The starting design was a nanobody of 118 residues, modelled against a DUF4248 domain-containing protein from Prevotellaceae. All structures were computed, and every effect on binding described here is likewise a prediction rather than a measurement.

The target sequence was: MELSNRMYSKTELGLLYFPEATSKATARRHLMDWVKRCNPLWDELKKQGYQVGCQYFSPRQVAIIFEYLGEPDD

The starting nanobody sequence was: QWQLVESGGGLVQAGGSLRLSCTASGFAISRFSVGWYRQTAGNEREWVAFITLSDTTEYADSVKGRFTISRDNAKNTVYLQMNSLKPEDTAVYYCATYNAGIGYEPSWGQGTPVTVSS

Predicted structure:
Amino acid sequence: MELSNRMYSKTELGLLYFPEATSKATARRHLMDWVKRCNPLWDELKKQGYQVGCQYFSPRQVAIIFEYLGEPDD
Amino acid sequence: QWQLVESGGGLVQAGGSLRLSCTASGFAISRFSVGWYRQTAGNEREWVAFITLSDTTEYADSVKGRFTISRDNAKNTVYLQMNSLKPEDTAVYYCATYNAGIGYEPSWGQGTPVTVSS
């Protein structure tokens, strides 16, 4: 399992969750839609330093995403 | 078919308690994080409580210490225990389920109304 403290790009993480997406941009967009629609996750990411326009999630932000949304490929 | 049904709402006096239920049919609630939300007329839904897949719980500041979210996977149900209710808790309460790993979009139930009289 590769859940430990590493950074992921939004595109990389999007493709892990949505491997059937038609493009890298579609996968990233789906991931961000899910993140923003889960209000407590979105609030927690902002508290942990999420910045608009950043293309990566920090290791802590990734851990929070996995905890709230479930891991890709359980 | 997959359904999510909220229940347990009603009329209660200020200071009272209610327990809301969010029961899933057709799927296992254990595979989802679950959030409780509430909405008053003319306003956006407000997040209230959340329980993760690992059973970590989080609460909005307005309800901390008064509300408790819990999960009973054997009954396929997530509960919201609401104590020390105030008139400002009056709303329709909804639950929603989350799991991005299975590609399922968040679902809402139909809501259960709660009225807290002064």

Residues were numbered sequentially along each chain, with no antibody scheme applied. The nanobody sat on a largely helical surface. Its framework residues Y37 and W47 lay against target N39, with Y37 forming a hydrogen bond and W47 also reaching P40. In CDR1, S33 hydrogen-bonded to the backbone of target Y68. In CDR2, F50 rested on target C38, P40 and Y68, T52 lay against E67 and Y68, and T56 hydrogen-bonded to E67. In CDR3, Y98 met target C38, P106 met W34, and E105 formed a salt bridge with R37. Binder A100 nestled among target Y17, W34 and L69, sharing a backbone hydrogen bond with L69.

For the mutant combining G to I at position 103 with E to F at position 105, the interface was predicted to bind worse. Binder G103 had only grazed target W34, whereas E105 had paired with R37. Neither new side chain could be placed with confidence. Loss of the salt bridge was a plausible cost, although the two mutations were not separated, and the starting design remained the running best.

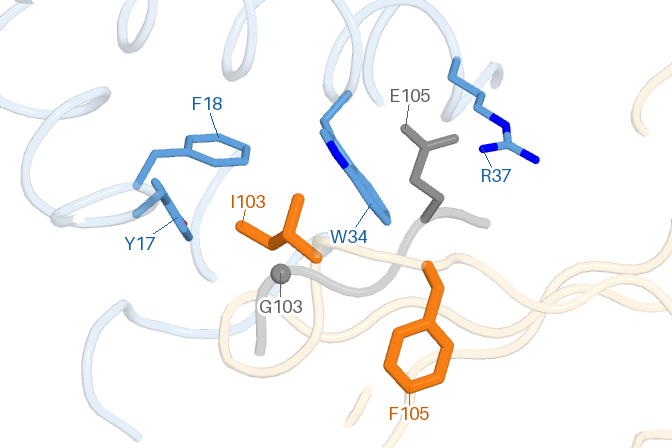
Binder G to I at position 103 and E to F at position 105 are shown with target Y17, F18, W34 and R37, with old side chains gray, new ones orange and target residues blue. Dashes in these pictures mark polar contacts in a single prediction; the text counts only contacts that most of the models share.

Once T to N at position 52 and T to F at position 56 were introduced, the nanobody became a weaker binder in the model. Both threonines had engaged target E67, and T52 had also touched Y68. The positions of their replacements were uncertain. Phenylalanine lacks the hydroxyl with which threonine can bond to a glutamate, which may have contributed, but either mutation could have been responsible. Both were dropped.

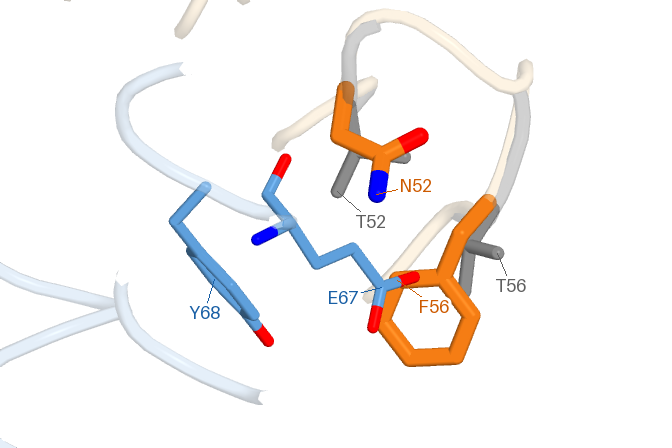
Binder T to N at position 52 and T to F at position 56 are laid onto the earlier design's pose, beside target E67 and Y68.

The mutant with S to R at position 54 was predicted to behave much like the running best. The serine had made only marginal contact with target E67. An arginine might in principle have paired with that acidic side chain, but it took up no reliable position, so there was no evidence of a salt bridge. Serine was retained.

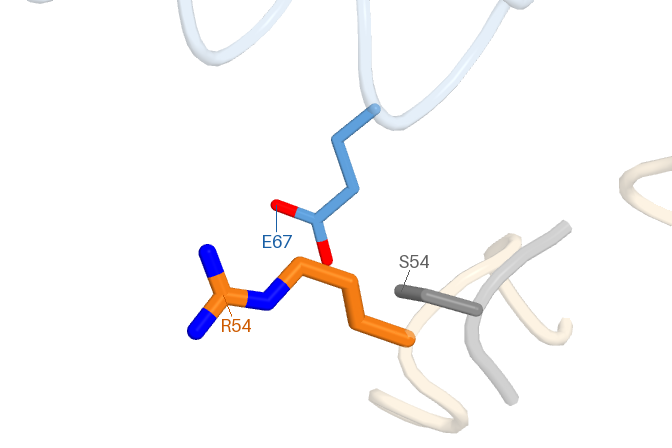
Binder S to R at position 54 is shown with target E67.

According to the structural model, T to W at position 52 together with E to W at position 105 decreased binding to the target. These mutations replaced a small residue fitted against target E67 and Y68 and removed the charge that had paired with R37. Neither tryptophan was confidently located. Crowding, the lost salt bridge or both could have explained the result, and the pair was set aside.

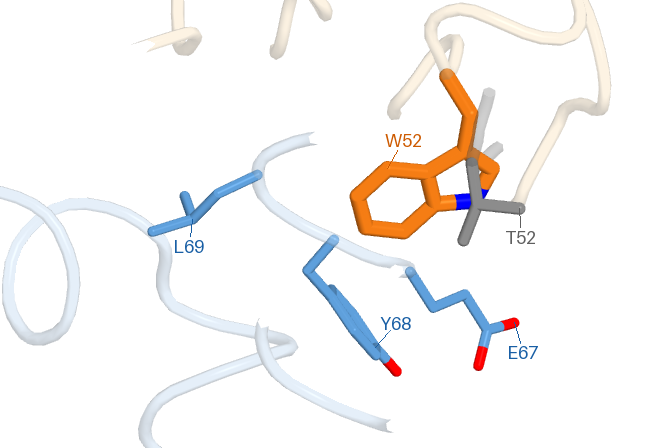
Binder T to W at position 52 is shown with target E67, Y68 and L69.

When G to Y at position 103 was examined, the prediction was of essentially no effect on binding. The glycine's faint contact with target W34 gave way to an equally faint one between the tyrosine and target F18, while binder Y37 lost its packing against N39. The ring apparently found little surface to bury, and it was not kept.

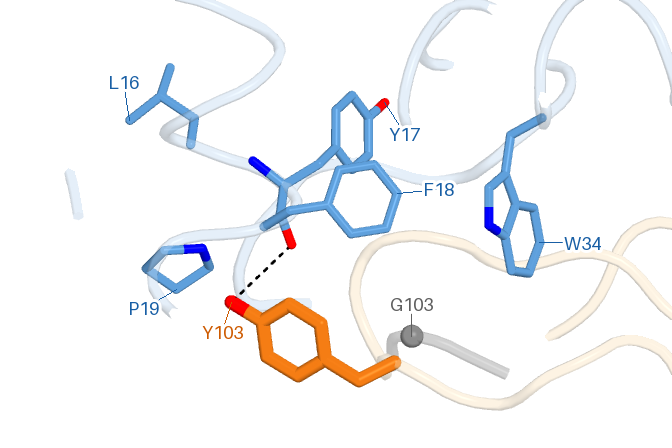
Binder G to Y at position 103 is shown with target L16, Y17, F18, P19 and W34.

After N to F at position 99 and G to I at position 101, the predicted affinity for the target was lower. Both original CDR3 residues had been loosely engaged, N99 near target W34 and L69, and G101 near Y17, L69 and E71. With no dependable geometry for the larger replacements, the contacts could not show which was at fault. The running best was unchanged.

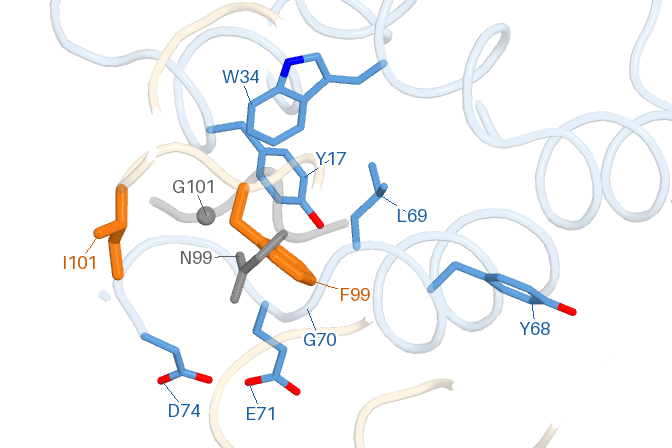
Binder N to F at position 99 and G to I at position 101 are shown with target residues including Y17, W34, L69 and E71.

For the mutant with Y to F at position 104, the modelled interface bound about as well as before. Either aromatic residue merely brushed target W34, although binder Y37 again lost its packing against N39. The tyrosine hydroxyl therefore seemed to contribute little, and the starting design stayed in place.

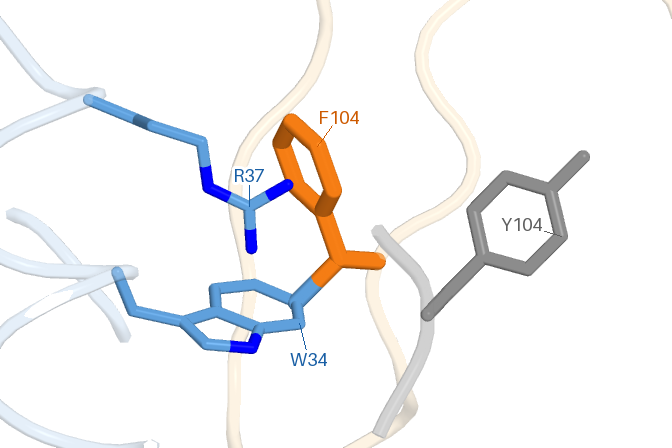
Binder Y to F at position 104 is shown with target W34 and R37.

Once G to V at position 101 was introduced, the nanobody was predicted to become a far tighter binder. Where glycine had hardly reached the target, valine settled against Y17 and the loop residues G70 and E71. Its compact, branched side chain probably filled vacant space and may also have stiffened CDR3. The similar isoleucine had fared poorly here, but only alongside a mutation at position 99, so its extra size could not be singled out. The valine mutant became the running best.

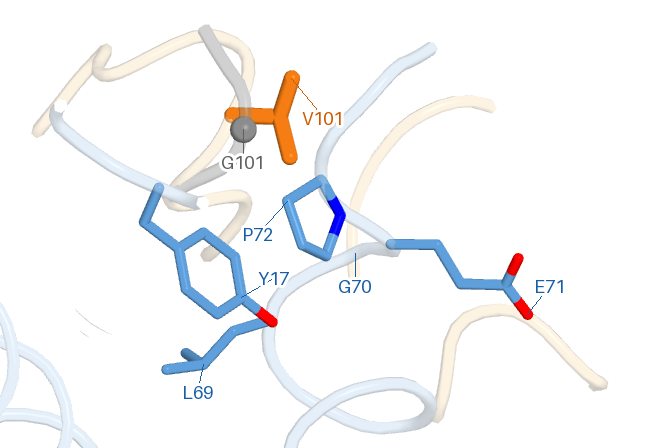
Binder G to V at position 101 is shown with target Y17, L69, G70, E71 and P72.

The mutant with Y to V at position 98 behaved in the model as a severely compromised binder. The tyrosine had rested against target C38, and the valine could not be positioned reliably. A short side chain presumably could not span the distance covered by the aromatic ring, and tyrosine was retained.

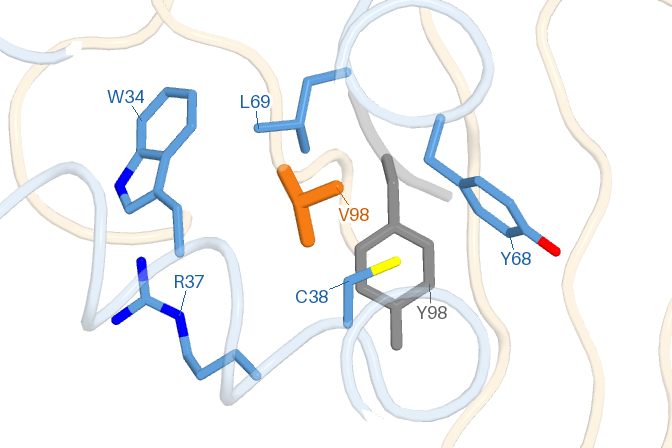
Binder Y to V at position 98 is shown with target W34, R37, C38, Y68 and L69.

According to the structural model, E to A at position 58 greatly decreased binding. This CDR2 glutamate had only skimmed target Y68, and the placement of the alanine was uncertain. So slight a contact did not explain so large a loss. The mutation was discarded.

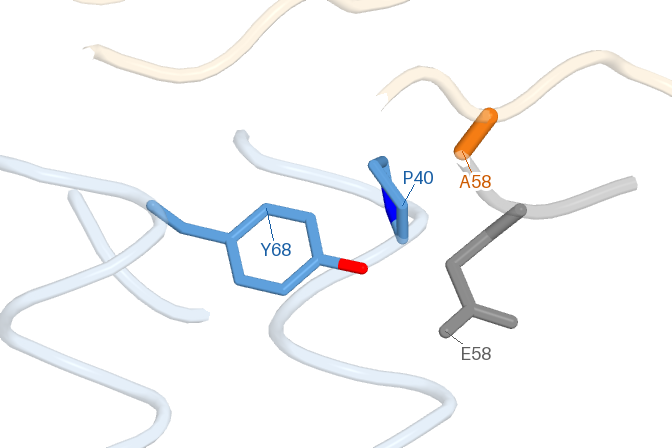
Binder E to A at position 58 is shown with target P40 and Y68.

When S to E at position 33 was examined, the prediction was of sharply reduced binding. The serine had hydrogen-bonded to the backbone of target Y68, whereas the glutamate found no well-defined position. A longer, charged side chain was probably ill suited to a site where a small hydroxyl could approach the target's main chain closely. Serine stayed in the running best.

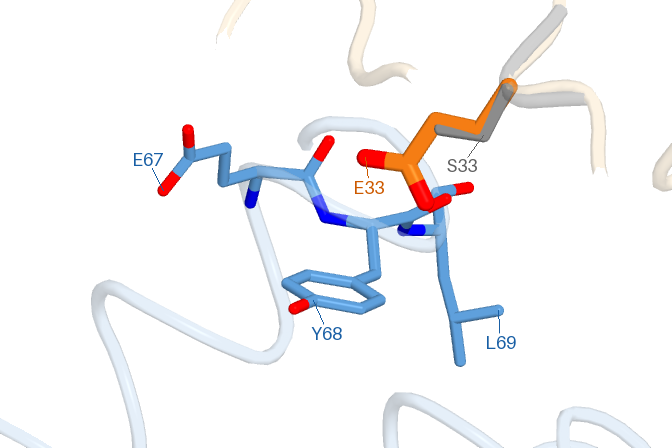
Binder S to E at position 33 is laid onto the earlier design's pose, beside target E67, Y68 and L69.

After T to R at position 56, the computed affinity was much lower. The threonine had hydrogen-bonded to target E67, but the arginine, despite its complementary charge, bonded to Y68 instead. A hydrogen bond that the running best made between binder W47 and target D43 also disappeared. The long side chain may thus have disturbed the fit beyond its own site, and it was not carried forward.

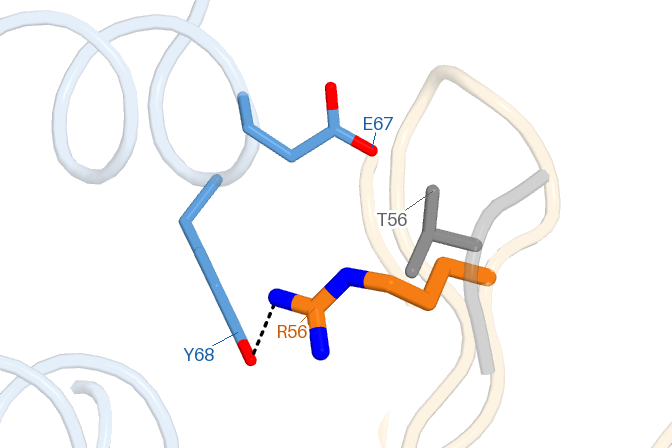
Binder T to R at position 56 is shown with target E67 and Y68.

For the mutant with G to L at position 103, the interface was predicted to bind better. Leucine lay against target W34, which glycine had scarcely touched. In addition, binder Y104 gained packing and a backbone hydrogen bond with target H30, and binder Y37 regained its hydrogen bond to N39. An aliphatic side chain suits the broad indole surface of tryptophan, and this contact may have helped to seat the neighbouring residues. Isoleucine at this position had been tried only with the loss of binder E105, so it offered no clean comparison. The mutant, carrying V101 and L103, became the running best.

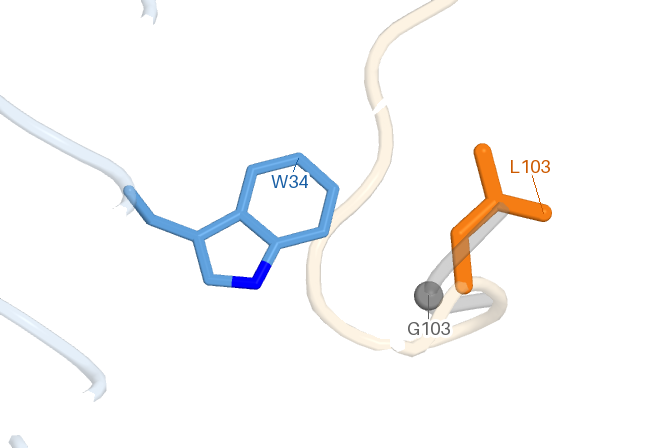
Binder G to L at position 103 is shown with target W34.

Once A to I at position 100 and Y to F at position 104 were introduced, the nanobody became a tighter binder in the model. Isoleucine preserved the alanine's contacts with target Y17, W34 and L69, including the backbone hydrogen bond, and extended to F18. Binder F104 kept a backbone hydrogen bond to target W34 but lost the tyrosine's contacts with H30. The hydrogen bond from binder Y37 to N39 and the packing of V101 against G70 were also lost. Because the mutation at position 104 had been neutral alone, albeit in an earlier background, fuller hydrophobic packing at position 100 was the likelier source of the gain. Both mutations entered the running best.

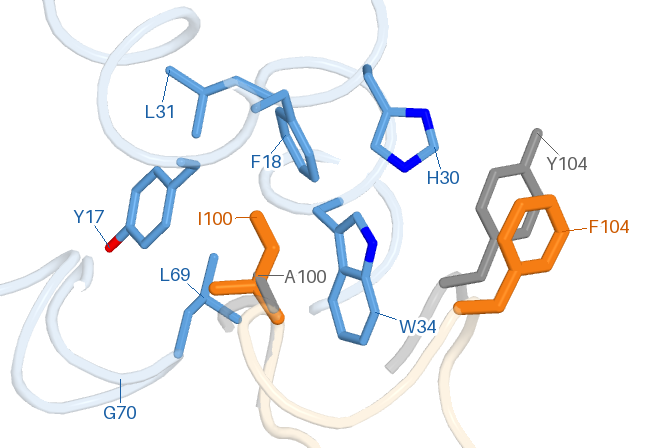
Binder A to I at position 100 and Y to F at position 104 are shown with target residues including Y17, F18, H30, W34 and L69.

The mutant with L to W at position 103 was predicted to behave as a much poorer binder. The tryptophan lay against target F18 instead of W34, and W34 also lost its packing with binder Y98 and P106 and its backbone hydrogen bond with F104. Tyrosine here had likewise pointed toward F18, at no evident cost when there was no leucine contact to lose. Large aromatic rings therefore seemed unable to sit on W34 as leucine did, and leucine was retained.

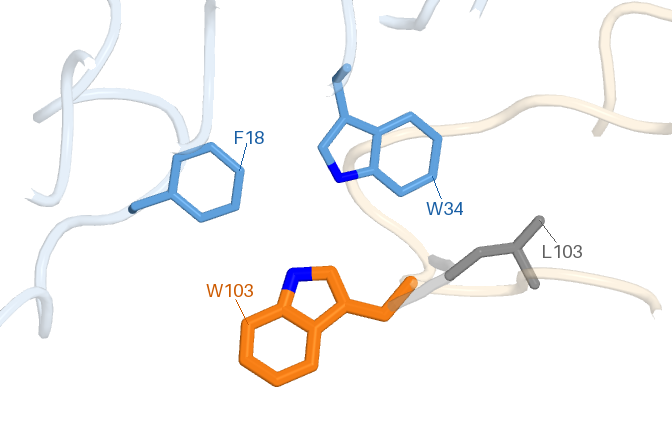
Binder L to W at position 103 is shown with target F18 and W34.

According to the structural model, F to L at position 104 left binding essentially unaffected. The backbone hydrogen bond to target W34 gave way to a glancing contact, which suggested that neither that bond nor the aromatic ring was critical. The running best kept its phenylalanine.

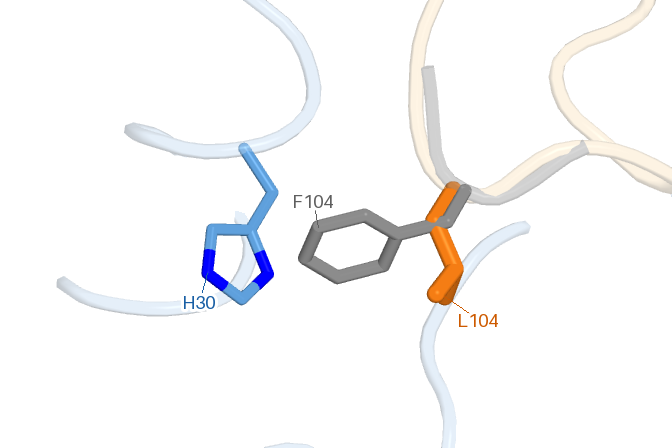
Binder F to L at position 104 is shown with target H30.

The best design overall carried A to I at position 100, G to V at position 101, G to L at position 103 and Y to F at position 104. Its interface was modelled with confidence, and it was predicted to bind far better than the starting design.

Its sequence was: QWQLVESGGGLVQAGGSLRLSCTASGFAISRFSVGWYRQTAGNEREWVAFITLSDTTEYADSVKGRFTISRDNAKNTVYLQMNSLKPEDTAVYYCATYNIVILFEPSWGQGTPVTVSS

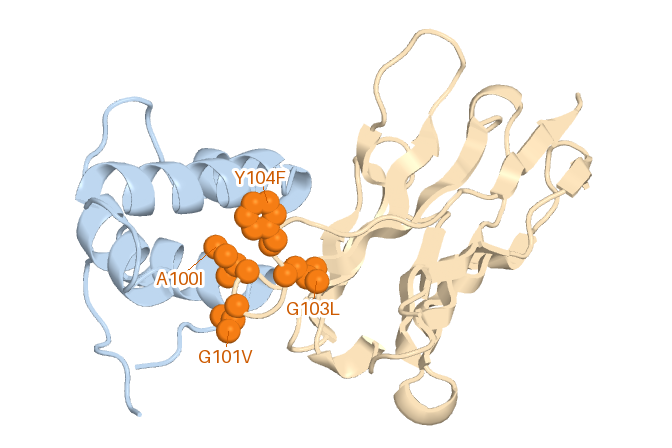
The whole final complex is shown with the target pale blue, the binder pale orange and the side chains that differ from the start as orange spheres.

Taken together, the predictions favored a binder that covered the target's hydrophobic patch of Y17, F18, W34 and L69 with branched aliphatic side chains from CDR3. Valine at position 101 against Y17 and leucine at position 103 against W34 had the clearest support, followed by isoleucine at position 100, which touched the whole patch. Tyrosine was preferred to valine at position 98, where it met target W34, C38 and L69 in the best design, whereas position 104 tolerated tyrosine, phenylalanine or leucine. Binder Y37, W47, F50 and P106 supplied further packing but were never varied.

Around target E67 and Y68, the predictions favored small hydroxyl-bearing residues, namely serine at binder position 33, threonine at position 56 and, less certainly, threonine at position 52. They also favored glutamate over alanine at position 58 for reasons that remained unclear, particularly as it lay near the like-charged target E44 in the best design. The changes to avoid, on this modelled evidence, were long charged side chains at positions 33 and 56, shortened ones at positions 58 and 98, and a bulky aromatic ring in place of leucine at position 103.